# Mutations in an antibody Fv designed against toxin YoeB

The binder covered a surface of the bacterial toxin YoeB where a lysine-bearing loop lay beside a hydrophobic patch of β-strands, with acidic residues around the rim. All structures and outcomes described here were computed, and none was measured in a laboratory.

Target sequence: MQTKIIQWDFDAWEDYLYWQTQDKKMLKKINQLVKDISRNPFEGIGKPEPLKGNLTGFWSRRIDGEHRLVYAVEDDKVLIFSCKGHYDD

Starting Fv: VH: EVQLVQSGAEVKKPGESLKISCKGSGYTGRFDAIGWVRQMPGKGLEWMGYIVIYYGYPRYSEKFKVQVTISADKSISTAYLQWSSLKASDTAMYYCARAVHDKENNSYIWVWGQGTLVTVSS VL: DIVMTQTPLSLSVTPGQPASISCRSSQSLLHSDGDYLVHWYLQKPGQSPQLLIYEASNRFSGVPDRFSGSGSGTDFTLKISRVEAEDVGVYYCMQLLQLPLTFGQGTKVEIK

The predicted pose of the binder on its target:
Amino acid sequence: MQTKIIQWDFDAWEDYLYWQTQDKKMLKKINQLVKDISRNPFEGIGKPEPLKGNLTGFWSRRIDGEHRLVYAVEDDKVLIFSCKGHYDD
Amino acid sequence: EVQLVQSGAEVKKPGESLKISCKGSGYTGRFDAIGWVRQMPGKGLEWMGYIVIYYGYPRYSEKFKVQVTISADKSISTAYLQWSSLKASDTAMYYCARAVHDKENNSYIWVWGQGTLVTVSS
Amino acid sequence: DIVMTQTPLSLSVTPGQPASISCRSSQSLLHSDGDYLVHWYLQKPGQSPQLLIYEASNRFSGVPDRFSGSGSGTDFTLKISRVEAEDVGVYYCMQLLQLPLTFGQGTKVEIK
Repeated sequence: MQTKIIQWDFDAWEDYLYWQTQDKKMLKKINQLVKDISRNPFEGIGKPEPLKGNLTGFWSRRIDGEHRLVYAVEDDKVLIFSCKGHYDD
Repeated sequence: EVQLVQSGAEVKKPGESLKISCKGSGYTGRFDAIGWVRQMPGKGLEWMGYIVIYYGYPRYSEKFKVQVTISADKSISTAYLQWSSLKASDTAMYYCARAVHDKENNSYIWVWGQGTLVTVSS
Repeated sequence: DIVMTQTPLSLSVTPGQPASISCRSSQSLLHSDGDYLVHWYLQKPGQSPQLLIYEASNRFSGVPDRFSGSGSGTDFTLKISRVEAEDVGVYYCMQLLQLPLTFGQGTKVEIK
């Protein structure tokens, strides 16, 4: 139900650090999304969407019109793979 | 273009280890994945799992989770399927498959490798 | 796991006659974007599976128009309007909605 571990891929962490210096509103949104995911992995803010194709088993939430938070859920862990750009390009 | 090349056929004995490979050709993106499918002699297709090569992140069917290891080497766009101790029941054809975006039809499809026949016998 | 059930498991068809293969899933295959995530494959003797129909009803490039797919929810059908000798093999449906990905048992199509 509620996750206990948030695991960041290093590329996702670099995305996070990018926002920390470039746009703190984006950073605040990402923090909101991650907190909501830890409570409700598959429902909530940011229009959660299960992904298709080679990304089956991954989920996204919208940071804004351009950027997505891409994650997966395993047992009691949330794995963050990206928080900058769009997974389809 | 997208092409998958699998390693050659293997003849092994029970208890031996084995690692077979699937190399993708062409450009692979950050979220490209290689899946593995087993087909036992005269039987249907069974999805074993897949790996997102860039992240080295495997996902398994529960049936296969403790039987095999799926891994990748992103520097050569290659995924692996590995057994630490083969059983006769591992005799099968093993296909790799890759999901690609078909821009013409705006959909994701799976492209299959040629298969690797693994024979495990005493 | 989503169970995919095909019927029949075997078909013997006179050349030029139609064939129909059914696939039923244990739950809806509807994705939140409105697509049904089920594909149909043909495995000809001695070959890798090849894609025929993607997302329930869309014919893959190069596939003859005698192949068509339909269905919604949990019930999907592959139709061959006029079976030809080159159509022999085993047909599989595959769901791609969630992990683990799963296949139907296969339908062997033969010419009689």

Numbering is sequential along each chain. Binder residues are marked VH or VL, and unmarked residues belong to YoeB. Each step mutated the running best, initially the starting Fv, and only improvements were carried forward.

## The rim at D11, P50 and E74

Step 1 changed Y to K at VH position 54 and H to L at VL position 31, and was predicted to be worse than the running best. VH Y54 had packed against D11 and hydrogen-bonded to it, whereas lysine hardly reached it. VL L31 still lay against P50 and K52 but could not make histidine's hydrogen bond to the P50 backbone. Either loss could have been responsible.

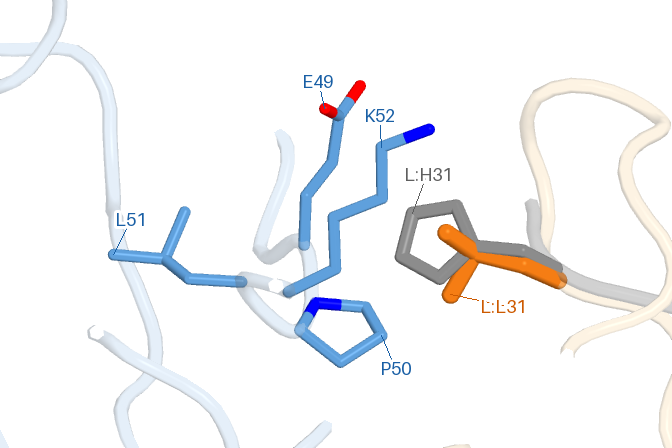
H to L at VL position 31 beside target E49 to K52, with the old side chain gray, the new one orange and target residues blue. Here and below, any dashes link polar atoms that lie close in one sampled model; the text goes by what most predictions agree on, which may be fewer bonds.

Step 2, H to Q at VL position 31, gave a worse predicted binder. Glutamine hydrogen-bonded to K52 and rested against it, but lost both the packing and the backbone bond at P50. The histidine ring probably fitted the proline better than a flexible amide did.

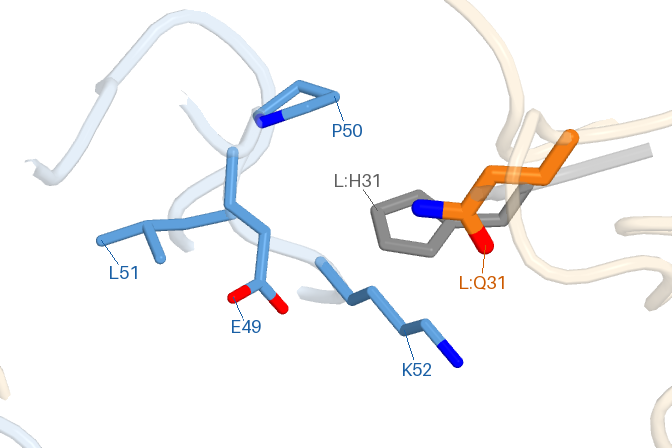
H to Q at VL position 31, with target P50 and K52.

In step 3, R to L at VH position 59 brought a decline in predicted affinity. Arginine had formed a salt bridge with E74 and a hydrogen bond to the G57 backbone. Leucine offered only packing against F58, while VH Y57 lost its own contact with that ring. Nonpolar contact was apparently a poor substitute at this acidic edge.

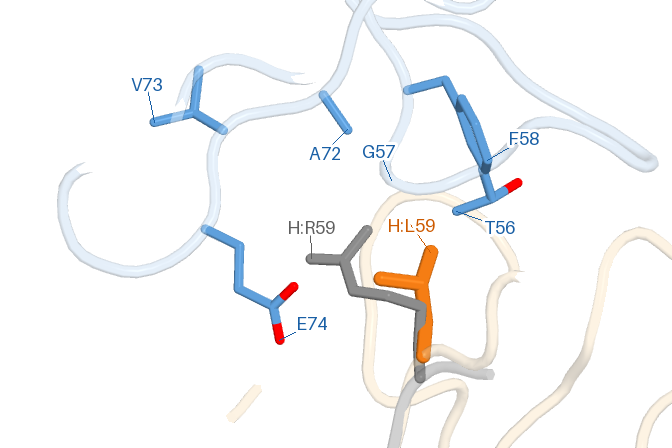
R to L at VH position 59, with target G57, F58 and E74.

## The acidic helix and the loop around N54

Step 4 changed R to V at VH position 30 and A to Y at VH position 33, and the modelled grip was far looser than before. VH R30 had paired with D15 and hydrogen-bonded to the F81 backbone, whereas valine made no lasting contact. Tyrosine pressed against N54, which alanine had only grazed. Lost charge pairing and added bulk were both plausible causes.

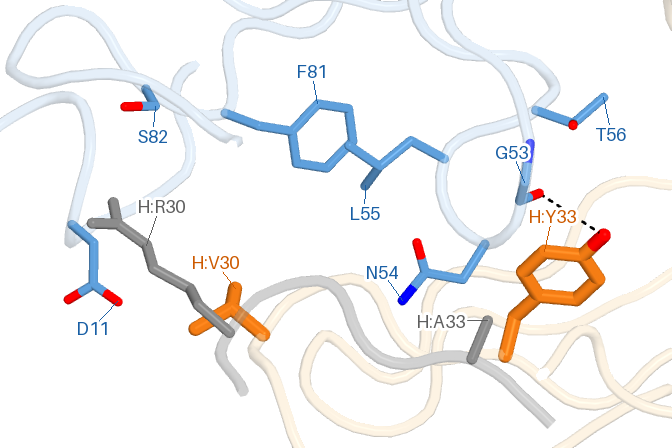
R to V at VH position 30 and A to Y at VH position 33, with target D11, N54 and F81.

The step 5 variant, Y to R at VH position 54, roughly kept its predicted affinity. A salt bridge to D11 replaced tyrosine's hydrogen bond and packing, seemingly an even exchange. The running best retained tyrosine.

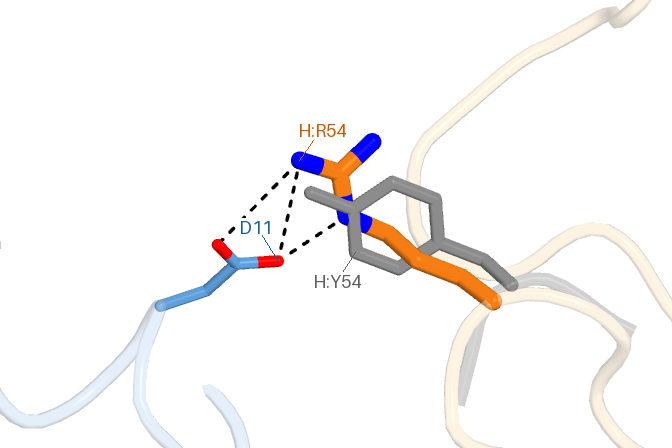
Y to R at VH position 54, with target D11.

In step 6, D to Y at VH position 32 and N to K at VH position 105 appeared to improve computed binding, and both were carried forward. The contacts did not explain the gain: VH position 32 only brushed N54 before and after, and VH position 105 had no stable partner in either design.

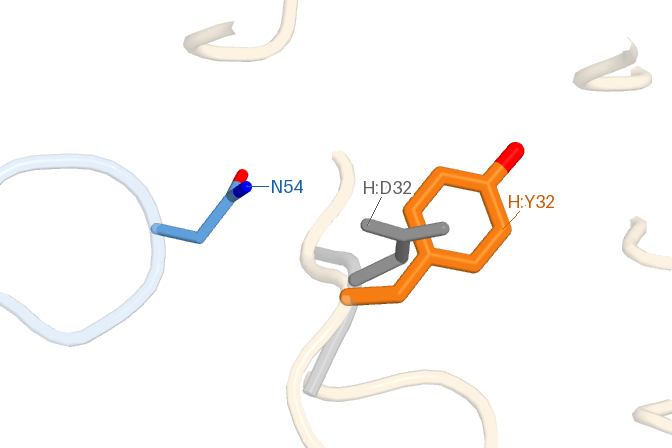
D to Y at VH position 32, with target N54.

Step 7 changed R to A at VH position 30 and Y to W at VH position 50, and was predicted to be far worse than the new running best. Alanine gave up the D15 salt bridge and packing against D11. Tryptophan lay against G53 and N54, without tyrosine's bond to the T56 backbone or its contact with F58. VH F31 also lost contact with V70 and F81, suggesting that the disturbance reached the hydrophobic patch.

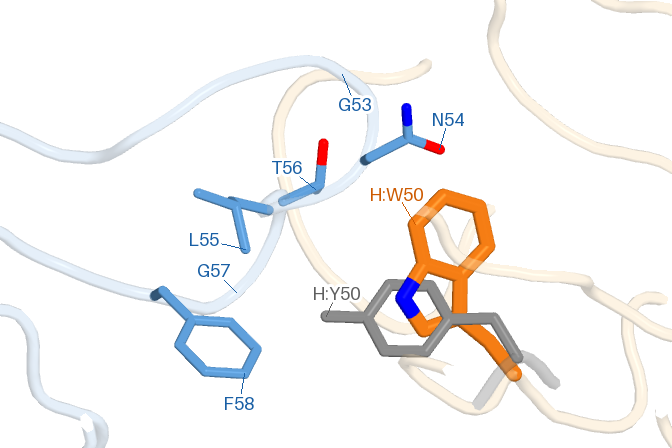
Y to W at VH position 50, with target G53 to F58.

Step 8, R to K at VH position 30 with A to L at VH position 99, gave a worse predicted binder. Lysine preserved the charge but paired with D11 instead of D15. Leucine packed against G53 and N54, without the hydrogen bond that the VH A99 backbone had made to N54. This step alone could not separate the two effects.

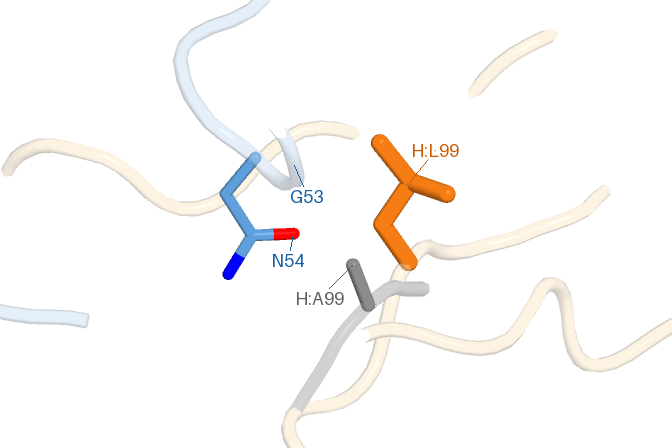
A to L at VH position 99, with target G53 and N54.

## The P50 to F58 loop and the adjoining strands

In step 9, Y to W at VH position 50 and H to Y at VL position 31 lowered predicted affinity. VL Y31 kept histidine's contacts and added a hydrogen bond to E49. VH W50 touched T56 but again lacked the backbone bond and the F58 packing. This made tryptophan the likelier cause, although it was never tested alone.

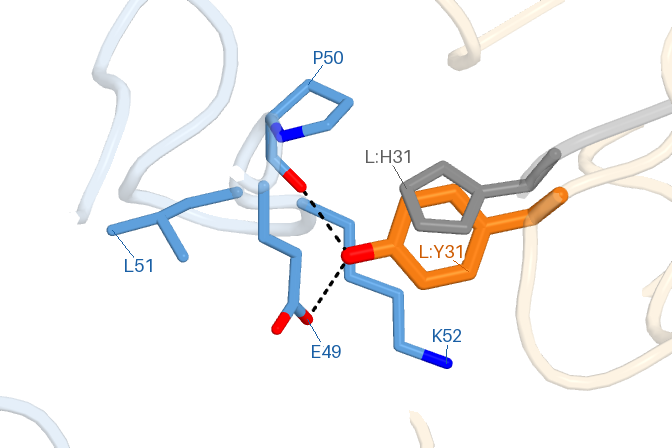
H to Y at VL position 31, with target E49, P50 and K52.

Step 10 changed V to A at VH position 52 and L to R at VL position 97, and the modelled grip loosened. Valine had packed against F58, which the shorter alanine scarcely reached. VL position 97 stayed marginal, skimming P50 instead of T56. Poorer coverage of F58 was the simplest reading, though the new charge may have contributed.

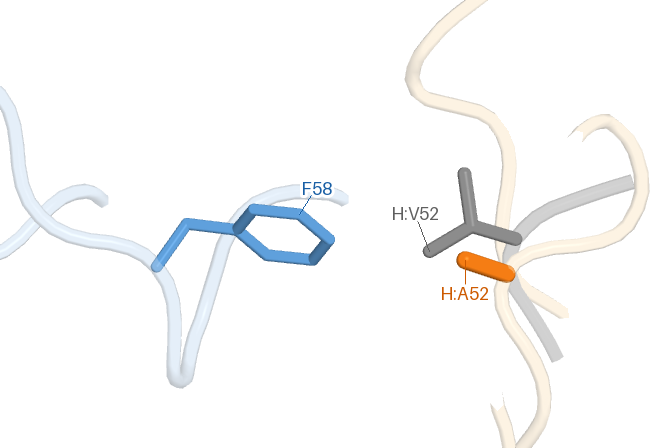
V to A at VH position 52, with target F58.

The step 11 variant, A to I at VH position 33, lost a great deal of predicted affinity. Isoleucine kept alanine's contact with N54 and added L55, but VH A99 lost its packing against G53, as did VH Y108 against K52 and G53. The branched side chain probably wedged the target loop away from CDR-H3, so a local gain in contact came at a wider cost.

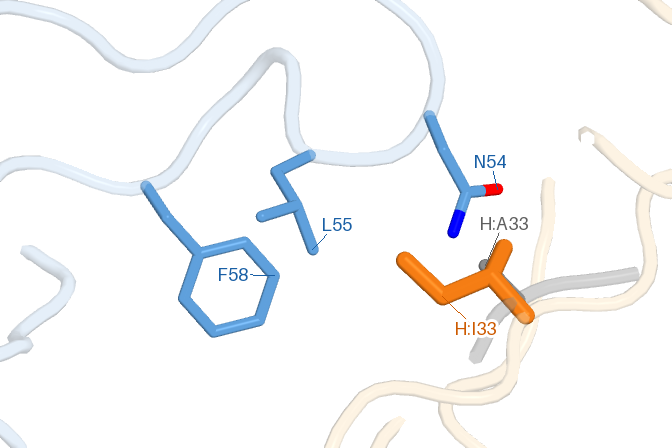
A to I at VH position 33, with target N54, L55 and F58.

In step 12, R to D at VH position 30 and F to E at VH position 31 appeared to impair computed binding severely. Aspartate lost arginine's contacts with D11 and D15, whose charge it shared. VH F31 had nestled among L55, V70, F81, S82 and Y87, whereas glutamate merely grazed N54. Both acids seemed mismatched, one to an acidic helix and the other to a largely nonpolar pocket.

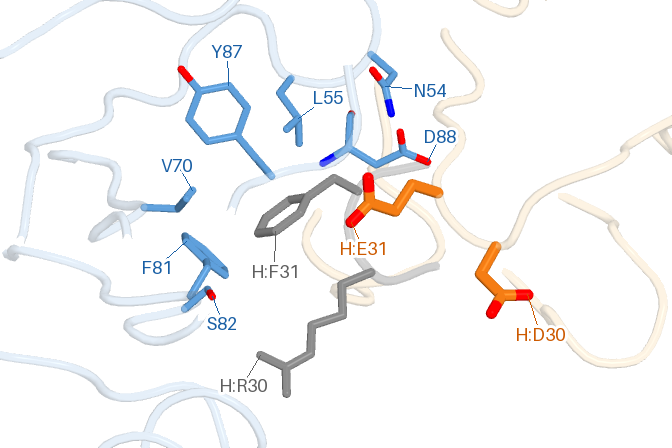
R to D at VH position 30 and F to E at VH position 31, with target L55, V70, F81 and Y87.

## The surface facing VL and CDR-H3

Step 13 changed Y to N at VH position 54 and L to Y at VL position 101, and was predicted to be worse than the running best. Asparagine kept a hydrogen bond to D11 but lost the packing. VL Y101 packed against T56, which leucine had only skimmed, and bonded to it and to the G53 backbone. These gains may have been outweighed by the losses, which included the VH A99 backbone bond to N54 and VL L99 packing against G57.

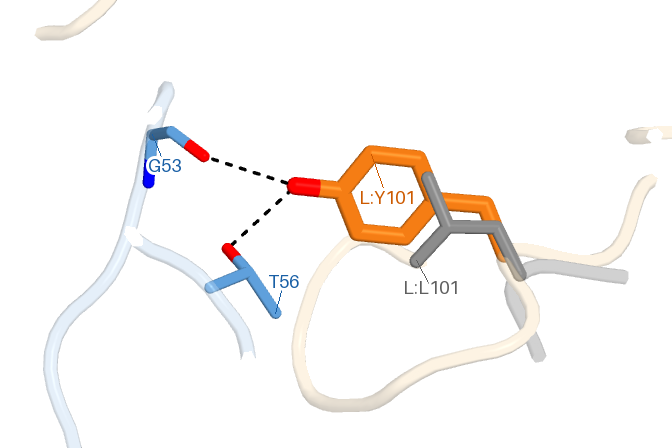
L to Y at VL position 101, with target G53 and T56.

Step 14, D to W at VL position 33, gave a worse predicted binder. Tryptophan bonded to E49 and spread across E49, L51, K52 and Y87, but the salt bridge to K52 was gone. Pairing with that lysine's charge seemed to matter more than broad contact.

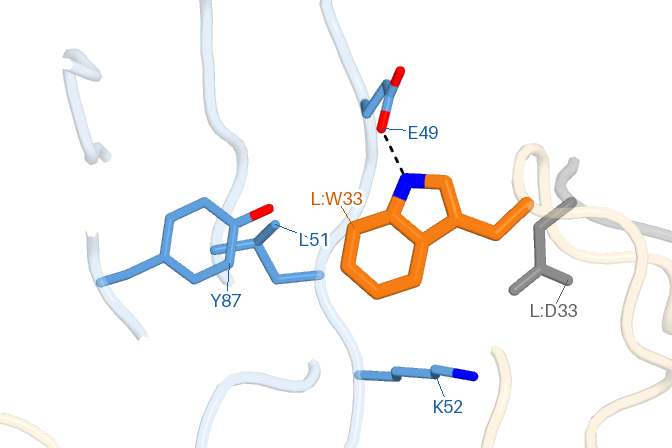
D to W at VL position 33, with target E49, L51, K52 and Y87.

In step 15, S to K at VL position 32 and L to D at VL position 96 improved predicted affinity, and both were carried forward. Serine had only brushed P50, whereas the longer lysine hydrogen-bonded to the P48 backbone. VL position 96 went from a glancing contact with T56 to a hydrogen bond through its own backbone, and VH W110 gained packing against G53. Either mutation may have helped secure the loop.

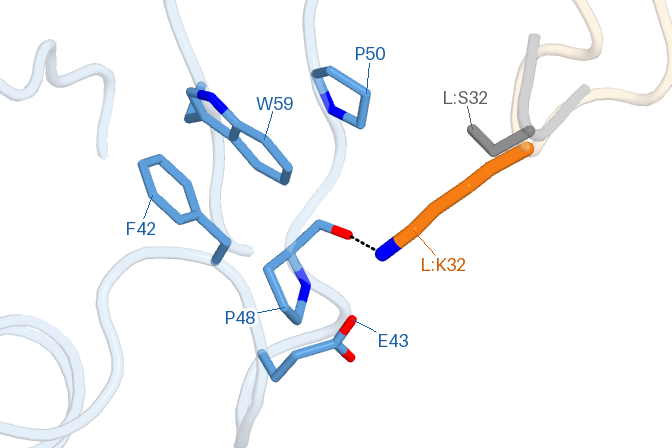
S to K at VL position 32, with target F42, P48, P50 and W59.

Step 16 changed A to L at VH position 99, and the modelled grip tightened, so the mutation was kept. Leucine gave up G53 but retained packing and hydrogen bonding at N54, now including a bond between the two backbones. VH E104 gained a salt bridge to R62, VH H101 met K52 and VH Y50 met N54, while VH Y108 left K52 and G53 and VH R59 lost its bond to G57. The benefit may have come from a resettling of CDR-H3. The result also implicated VH K30 in the step 8 decline, although the backgrounds differed.

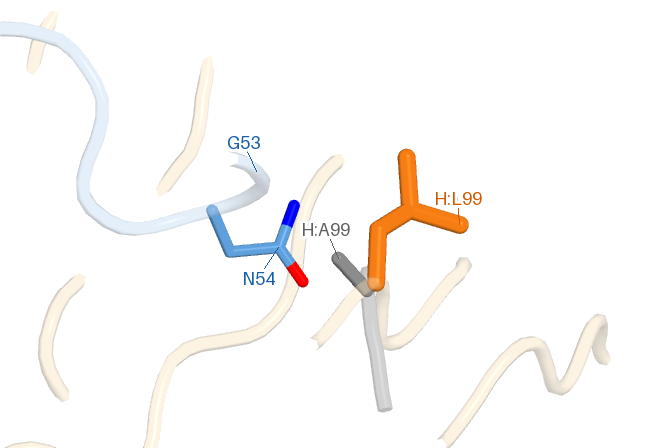
A to L at VH position 99, beside target G53 and N54.

## The interface as a whole

The step 16 design was the overall best, predicted to bind far better than the start and modelled with a confident interface. It carried VH Y32, L99 and K105, along with VL K32 and D96. In this complex VH Y32 lay against D89, and VH K105 against H86 and D88, contacts not evident at step 6.

Final Fv: VH: EVQLVQSGAEVKKPGESLKISCKGSGYTGRFYAIGWVRQMPGKGLEWMGYIVIYYGYPRYSEKFKVQVTISADKSISTAYLQWSSLKASDTAMYYCARLVHDKEKNSYIWVWGQGTLVTVSS VL: DIVMTQTPLSLSVTPGQPASISCRSSQSLLHKDGDYLVHWYLQKPGQSPQLLIYEASNRFSGVPDRFSGSGSGTDFTLKISRVEAEDVGVYYCMQDLQLPLTFGQGTKVEIK

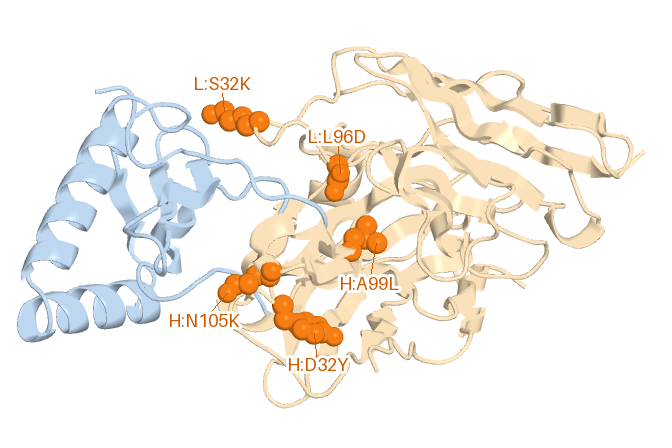
The final complex, with the target pale blue, the binder pale orange and side chains that differ from the start as orange spheres.

The predictions favored a nonpolar and aromatic center, with VH F31 in the pocket and VH Y50, V52 and Y57 around F58. At the acidic rim they favored VH R30 facing D15, VH R59 facing E74, and tyrosine or arginine at VH position 54 facing D11. K52 was best met by acid, supplied by VL D33 alongside the unmutated VL D35 and E55. Along the target loop they favored hydrogen bonds involving backbone atoms, as made by VL H31, VH Y50, VH L99 and the jointly introduced VL K32 and D96. They disfavored bulk at VH position 33, variants that replaced VH R30 or put tryptophan at VH position 50, and the exchange of a salt bridge for extra packing.